# A nanobody on the helical face of a hemerythrin-like protein

The target was a hemerythrin-like metal-binding protein from Desulfuromonadales. Its binding site lay mostly on helices, where acidic side chains mingled with aromatic and other nonpolar ones.

Target sequence: MSLMEWDGTYSIGIKELDDHHQHLFMLINRAFDGYNRGMGDAAVKKLLDELLEYATYHFSAEEMRMGEDAYPGIEEHYRQHKLFVNKVAELMELYKAVGSSILTSTLMFMNTWLTRHILQHDREYARYCLEQPTAPKRPTATA

Starting nanobody sequence: DVQLVESGGGLVQPGGSLRLSCAASESIFGDNSMAWYRQGPGEQRELVAVILRGGETLYADSVKGRFTISRDNAKNMVYLLMSNLRPEDTAVYYCNRLYGDPWGQGTQVTVSS

Modelled complex:
Amino acid sequence: MSLMEWDGTYSIGIKELDDHHQHLFMLINRAFDGYNRGMGDAAVKKLLDELLEYATYHFSAEEMRMGEDAYPGIEEHYRQHKLFVNKVAELMELYKAVGSSILTSTLMFMNTWLTRHILQHDREYARYCLEQPTAPKRPTATA
Amino acid sequence: DVQLVESGGGLVQPGGSLRLSCAASESIFGDNSMAWYRQGPGEQRELVAVILRGGETLYADSVKGRFTISRDNAKNMVYLLMSNLRPEDTAVYYCNRLYGDPWGQGTQVTVSS
């Protein structure tokens, strides 16, 4: 069973980022399926750690692209990415005190947050790229 | 106390090379992904290179093929080998775990034209 199936309606039109988003959906679904099949807490936590690491990889690639495209929204994206990563780390730390229920809460938080971020904020960046066919990437435009 | 110390910067001619080092406390380095950033005069800090916990690396297009990030987990060290340096690489270079605080003092790299 899957929380979310990828289809073309999730595409933002940037191949590298679409590939990352598809992989994120796959990792979310693997963690959800593992939980539903009764994997132990250690195994579920490992899947959540892998999901967080891949999200961090994706955020890094995204920010590098935004910096090179001079995207005006890059600082807000950095701030949102930082809040997400720190929130997940906080939730995973609570596992020691709260037990296994925090793992499912963490998974649901990650799923909801990533889906919203992709459909709203990453799509906004992709729209910027389309409106700038010759994206201002190069240092110095000399007349 | 001091949790991040960047070093190895200096003045170099275009085409030259430098190796930057970063000593991090265990609380920062730990089992975290590490990165190098740089900040030019009047600019915002930008992400330059990342090394993930598993060793996979990412580079900004502006440095790809010229810079190499590496880590020594036994010593809590991160390195940035910079080759074929350009004036545009002039900046203060910082290391940190991804999305971490606080920041070190950085190390100045100046590539004179």
């Amino acid at each position: 069973m899957s929380l979310m199936e990828w289809d073309g309606t999730y595409s933002i039109g940037i191949k590298e980022l679409d590939d990352h988003h598809q992989h994120l959906f796959m990792l979310i679904n693997r963690a959800f399926d593992g939980y539903n099949r009764g994997m132990g807490d250690a195994a579920v936590k490992k899947l959540l750690d892998e999901l967080l690491e891949y999200a961090t990889y994706h955020f890094s690639a995204e920010e590098m692209r935004m910096g090179e495209d001079a995207y005006p929204g890059i600082e807000e994206h950095y701030r949102q990415h930082k809040l997400f990563v720190n929130k997940v780390a906080e939730l995973m730390e609570l596992y020691k005190a709260v037990g296994s229920s925090i793992l499912t809460s963490t998974l649901m938080f990650m799923n909801t947050w990533l889906t919203r971020h992709i459909l709203q904020h990453d799509r906004e960046y992709a729209r910027y790229c389309l409106e700038q066919p010759t994206a201002p990437k190069r240092p110095t435009a000399t007349a | 106390d001091v949790q991040l110390v960047e070093s190895g910067g200096g003045l170099v001619q275009p085409g030259g090379s430098l190796r930057l080092s970063c000593a991090a406390s265990e609380s920062i380095f730990g089992d975290n992904s590490m990165a190098w950033y740089r900040q030019g005069p009047g600019e915002q800090r930008e992400l330059v290179a990342v090394i993930l916990r598993g060793g996979e690396t990412l580079y900004a297009d502006s440095v790809k093929g010229r810079f190499t990030i590496s880590r020594d987990n036994a010593k809590n060290m991160v390195y940035l080998l910079m080759s074929n340096l350009r004036p545009e690489d002039t900046a203060v270079y910082y290391c940190n775990r991804l999305y971490g605080d606080p920041w070190g003092q950085g190390t100045q790299v100046t590539v004179s034209s």

Residues are numbered sequentially along each chain, not by an antibody scheme. All structures, and the effects judged from their interfaces, were computed rather than measured. Each variant was made from the running best, initially the starting nanobody, and compared with it.

## CDR3 and CDR2 against the helices

The CDR3 mutation Y99R was predicted to bind far worse. The binder's tyrosine had rested against target F59, E63, Y78, H81, K82 and V85, with a hydrogen bond to E63. With arginine, the nanobody could not be placed reliably. A flexible, charged chain was probably a poor substitute for a broad ring among these neighbors.

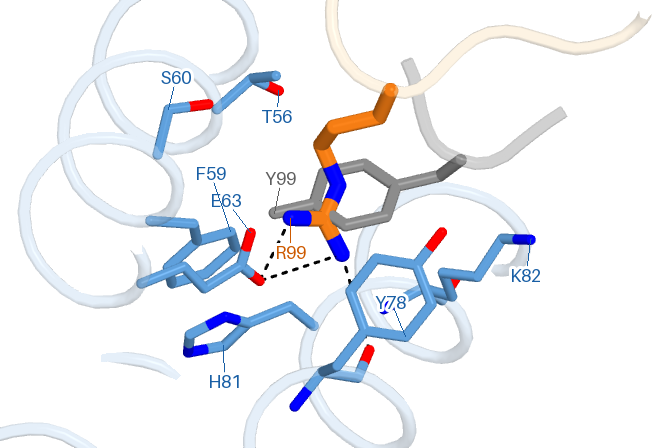
Y99R near target F59, E63, Y78 and H81, with the old side chain gray, the new one orange and target residues blue. These views use one predicted model apiece and draw its polar contacts as dashes; the discussion ignores those that don't recur across predictions.

Computed binding went down with R53S in CDR2. The binder's arginine had lain against target E53 and formed a salt bridge with it, whereas serine hardly reached that glutamate. The loss of length and positive charge was the likely cost.

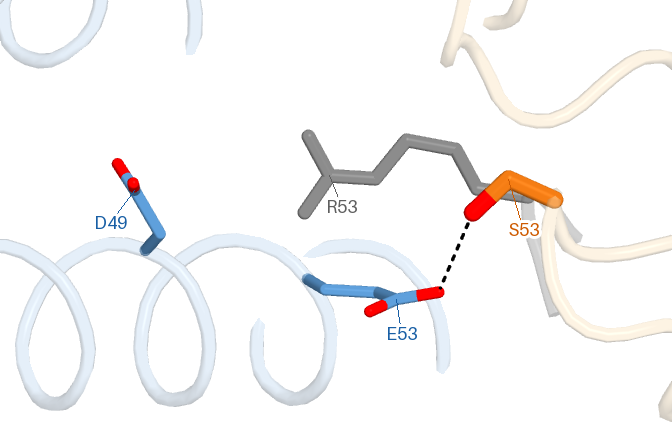
R53S beside target D49 and E53.

The paired CDR2 mutations R53P and Y59K also scored below the running best. Proline kept contact with target E53 but could not form the salt bridge, while binder position 59 only grazed target M64 before and after. The missing charge was a plausible cause, although the two effects were not separated.

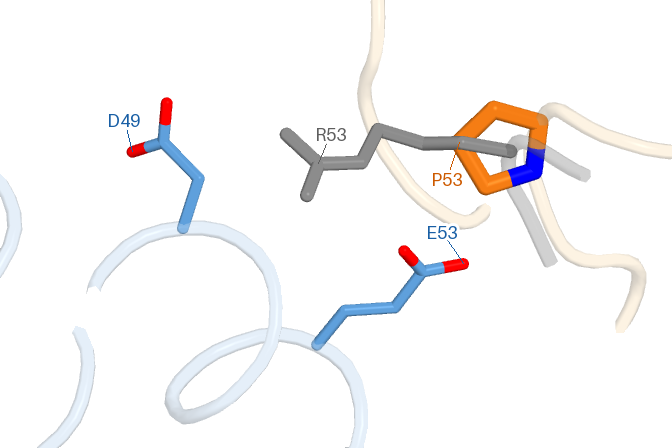
R53P with target D49 and E53.

Back in CDR3, Y99L sent computed binding sharply down. No dependable binding arrangement emerged to replace the tyrosine's contacts. Leucine is hydrophobic but has neither a flat ring nor a hydroxyl, which suggested that nonpolar character alone was insufficient here.

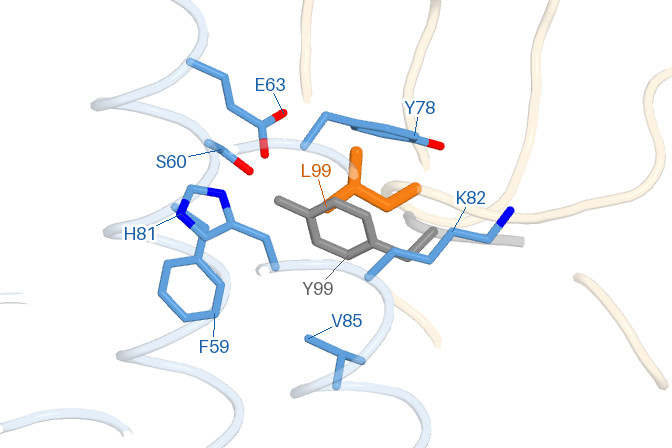
Y99L, laid onto the earlier design's pose, among target F59, E63, Y78, H81 and V85.

The adjacent mutation L98R was predicted to bind better and became the running best. Leucine had packed against target T56. Arginine kept that contact, reached target S60 with a hydrogen bond and formed a salt bridge with target E63. Its long stem apparently preserved the packing while delivering a charged tip to polar partners. Elsewhere, target E53 gained packing from binder L52 and a backbone hydrogen bond with binder R53.

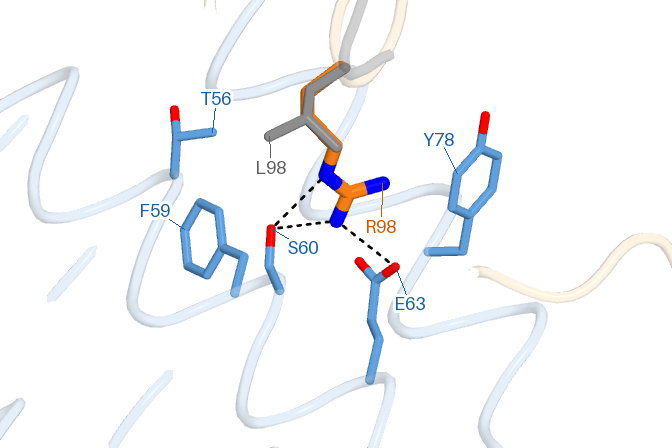
L98R near target T56, S60 and E63.

## The CDR1 edge and the CDR2 surface

In CDR1, D31R left computed binding about the same and was not kept. Neither aspartate nor arginine held a consistent contact with the target, so the reversed charge presumably had no close partner to act on.

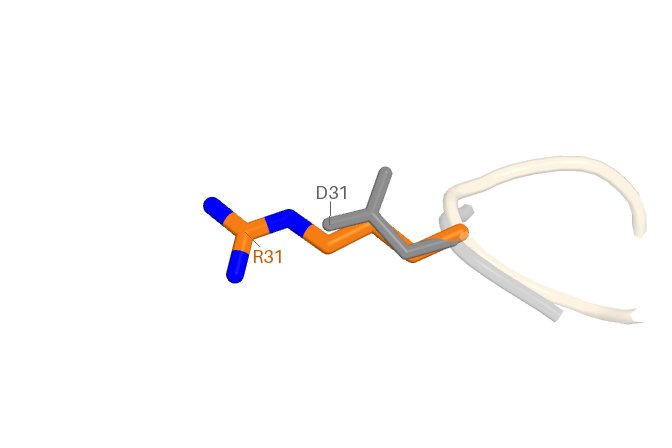
D31R, with no target residue close enough to be drawn.

The CDR2 mutation L52T scored above the running best and was carried forward with L98R. Leucine had pressed against target E53 and Y57, which the smaller threonine only brushed, and binder Y99 gained a contact with target T56. Reduced local contact did not readily explain an improvement. Possibly a polar side chain suited the neighborhood of the glutamate better, or allowed CDR3 to settle more closely.

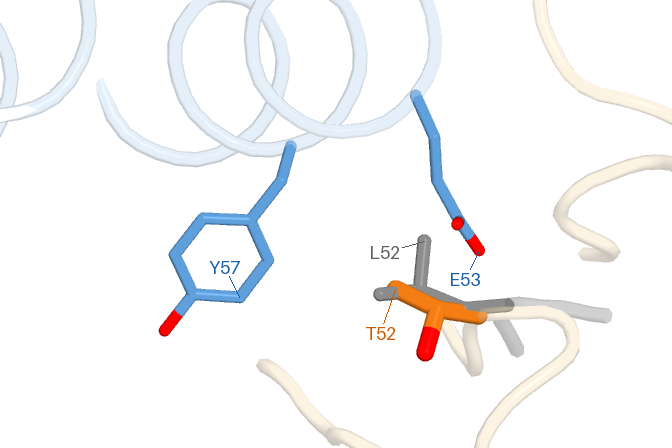
L52T beside target E53 and Y57.

S33A, in CDR1, was computed to be roughly neutral and was set aside. Serine had skimmed target E53 and T56, and alanine skimmed only T56, so the hydroxyl seemed to contribute little. Binder Y99 lost its contact with target T56 at no evident cost.

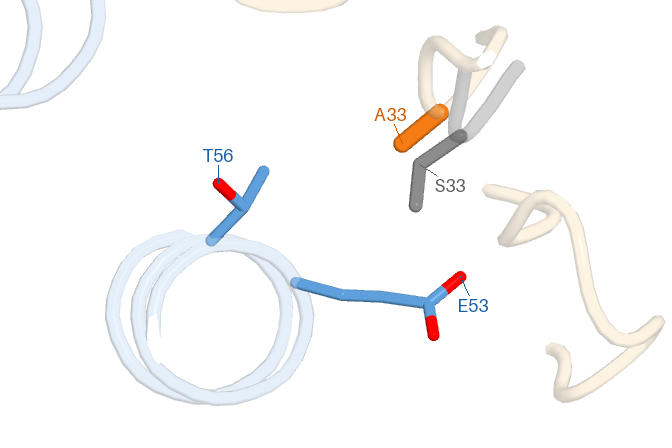
S33A with target E53 and T56.

Together, L58F and Y59R in CDR2 were computed to be strongly unfavorable. Binder L58 had fitted against target Y57, S60, A61 and M64, and phenylalanine kept all but S60. Binder position 59 remained at the fringe of target M64, while binder Y99 lost its contact with target T56. The rigid ring may have fitted this patch poorly, but neither mutation was tried alone, and the earlier variant that replaced binder Y59 had also scored lower.

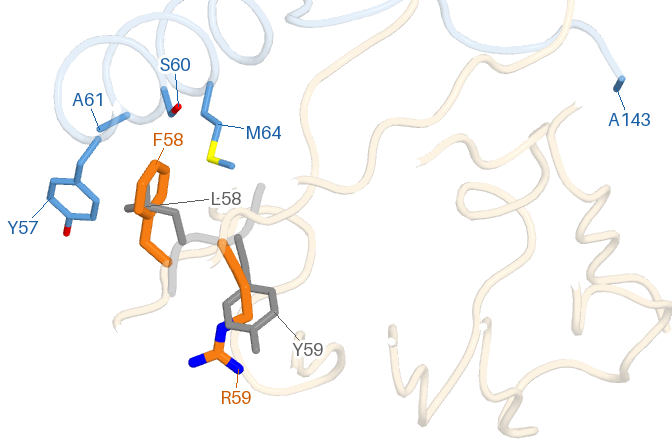
L58F and Y59R near target Y57, S60, A61 and M64.

Predicted binding was essentially unchanged by E56I in CDR2, and the glutamate stayed. It had made only glancing contact with target Y57, whereas isoleucine packed against that residue. A new nonpolar contact was thus not enough to improve the design.

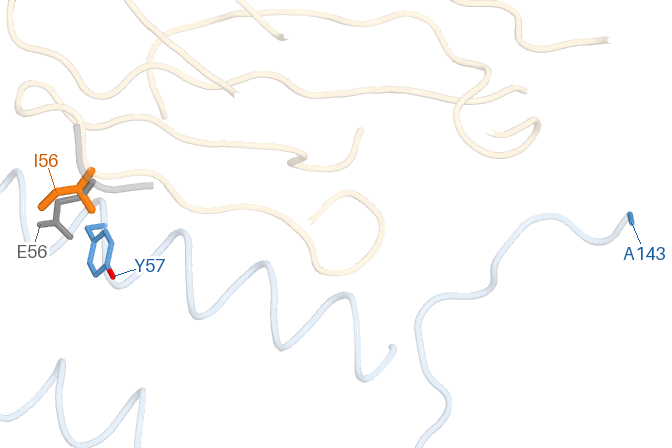
E56I with target Y57 and A143.

## Around the target's glutamates

The CDR3 mutation R98K scored level with the running best, which kept its arginine. Lysine reproduced the packing against target T56, the hydrogen bond to S60 and the salt bridge with E63, although binder Y99 lost its contact with T56. A long, positively charged side chain appeared to matter more than the shape of its tip.

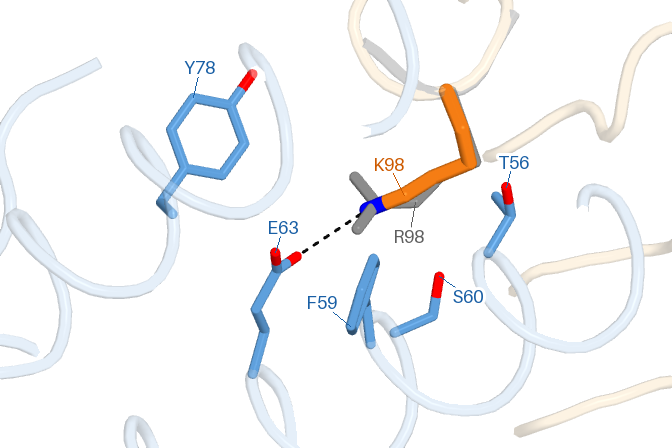
R98K near target T56, S60 and E63.

In CDR2, R53K likewise made no appreciable difference to computed binding and was not adopted. By this stage, the arginine packed against target E53 and shared a backbone hydrogen bond with it, without the original salt bridge. Lysine retained only the hydrogen bond. Taken with the serine result, this suggested that a long, basic side chain was useful near the glutamate even without direct pairing.

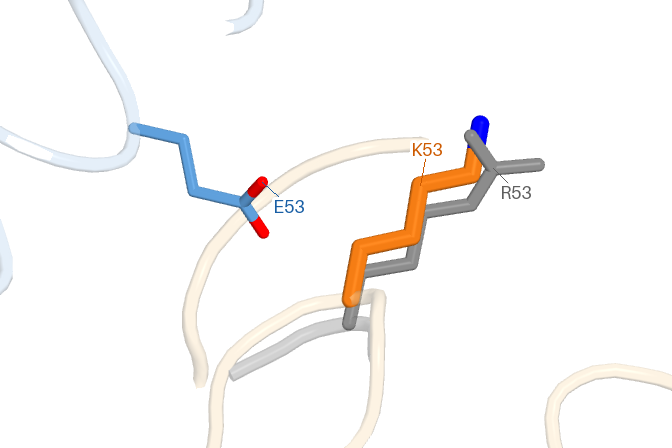
R53K beside target E53.

Computed binding went up when S33A was combined with T52R, and both entered the running best. Where threonine had made little contact, binder R52 lay against target E53, Y54 and Y57 and formed a salt bridge with E53. Binder A33 also packed against that glutamate. Because S33A alone had been neutral in the same background, arginine probably supplied the gain, though cooperation between the two remained possible. It offered both a charge for the glutamate and a flat surface for the tyrosines.

Other contacts shifted as well. Binder E56 settled against target Y57, binder Q44 lost a hydrogen bond to target E75, and binder D31 came close to the like charge of target D49.

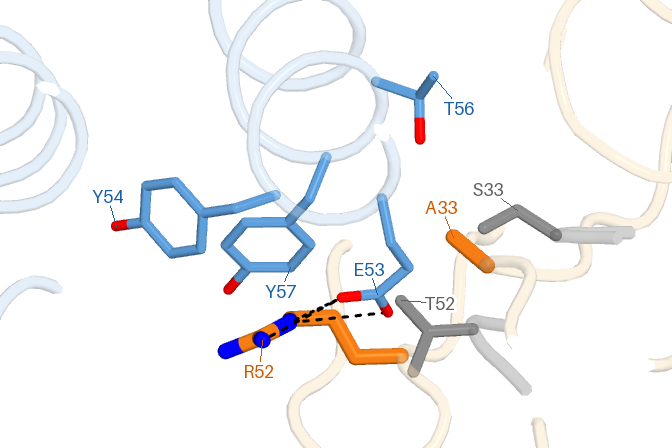
T52R and S33A among target E53, Y54, T56 and Y57.

## The CDR3 and CDR1 loops

Y99I was predicted to bind worse than the running best. Of the tyrosine's broad set of target contacts, isoleucine retained only V85. The hydrogen bond to target E63 disappeared, as did the salt bridge between binder D101 and target K82. A short, branched side chain seemed unable to span the surface that the ring had covered.

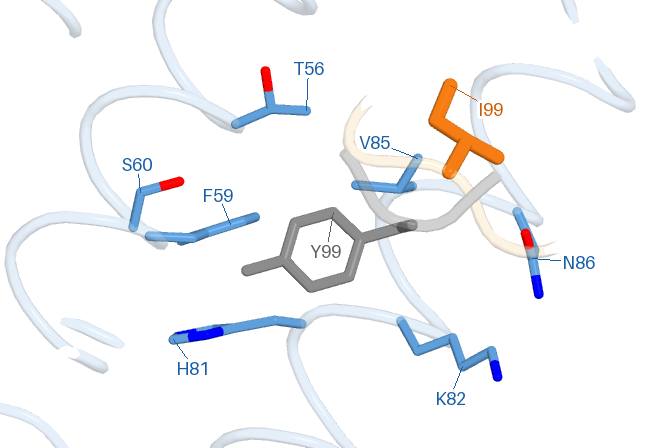
Y99I near target F59, H81, K82 and V85.

The CDR1 mutation N32L had little net effect on predicted binding and was not retained. Asparagine had lightly touched target E53, whereas leucine packed against the target's own L52. Binder V50 gained contact with target S60, but binder A33 lost its packing against target E53, so the changes may have offset one another.

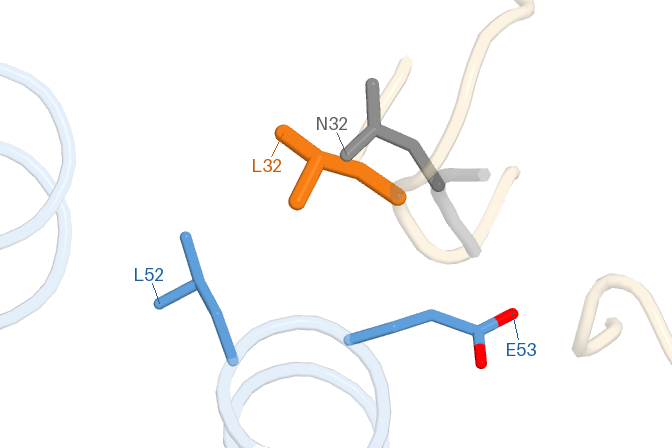
N32L with target L52 and E53.

## The interface as a whole

The best design carried S33A, L52R (by way of threonine) and L98R, and was predicted to bind far better than the starting nanobody. Its interface was modelled with confidence.

Final nanobody sequence: DVQLVESGGGLVQPGGSLRLSCAASESIFGDNAMAWYRQGPGEQRELVAVIRRGGETLYADSVKGRFTISRDNAKNMVYLLMSNLRPEDTAVYYCNRRYGDPWGQGTQVTVSS

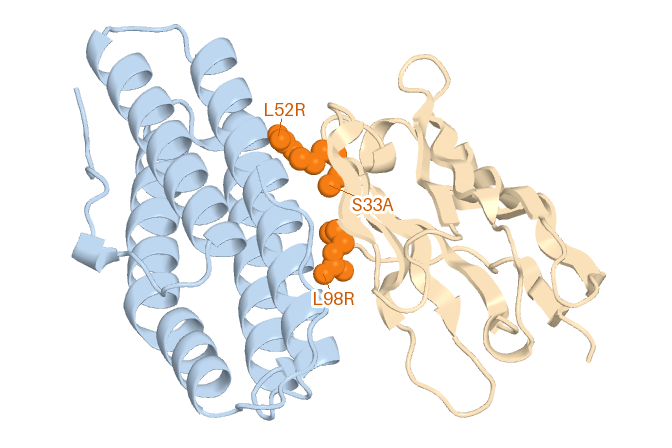
The final complex, with the target pale blue, the binder pale orange and the side chains changed by S33A, L52R and L98R as orange spheres.

The predictions favored an aromatic anchor supported by long, positively charged side chains. Tyrosine at binder position 99 covered the patch around target F59, Y78 and H81 while hydrogen-bonding to E63. Arginine or lysine at binder position 98 reached target S60 and E63. Near target E53, arginine was the preferred residue at binder position 52, in the company of A33, and either basic residue served at position 53. Binder L47 and L58 supplied nonpolar packing around target M64, while the unmutated binder D61 and D101 formed salt bridges with target R138 and K82, respectively.

The same predictions argued against arginine, leucine or isoleucine at binder position 99, against serine at position 53, and against the pairs R53P with Y59K and L58F with Y59R. The mutations tried at binder positions 31, 32 and 56 offered no computed advantage, even where they added nonpolar contact.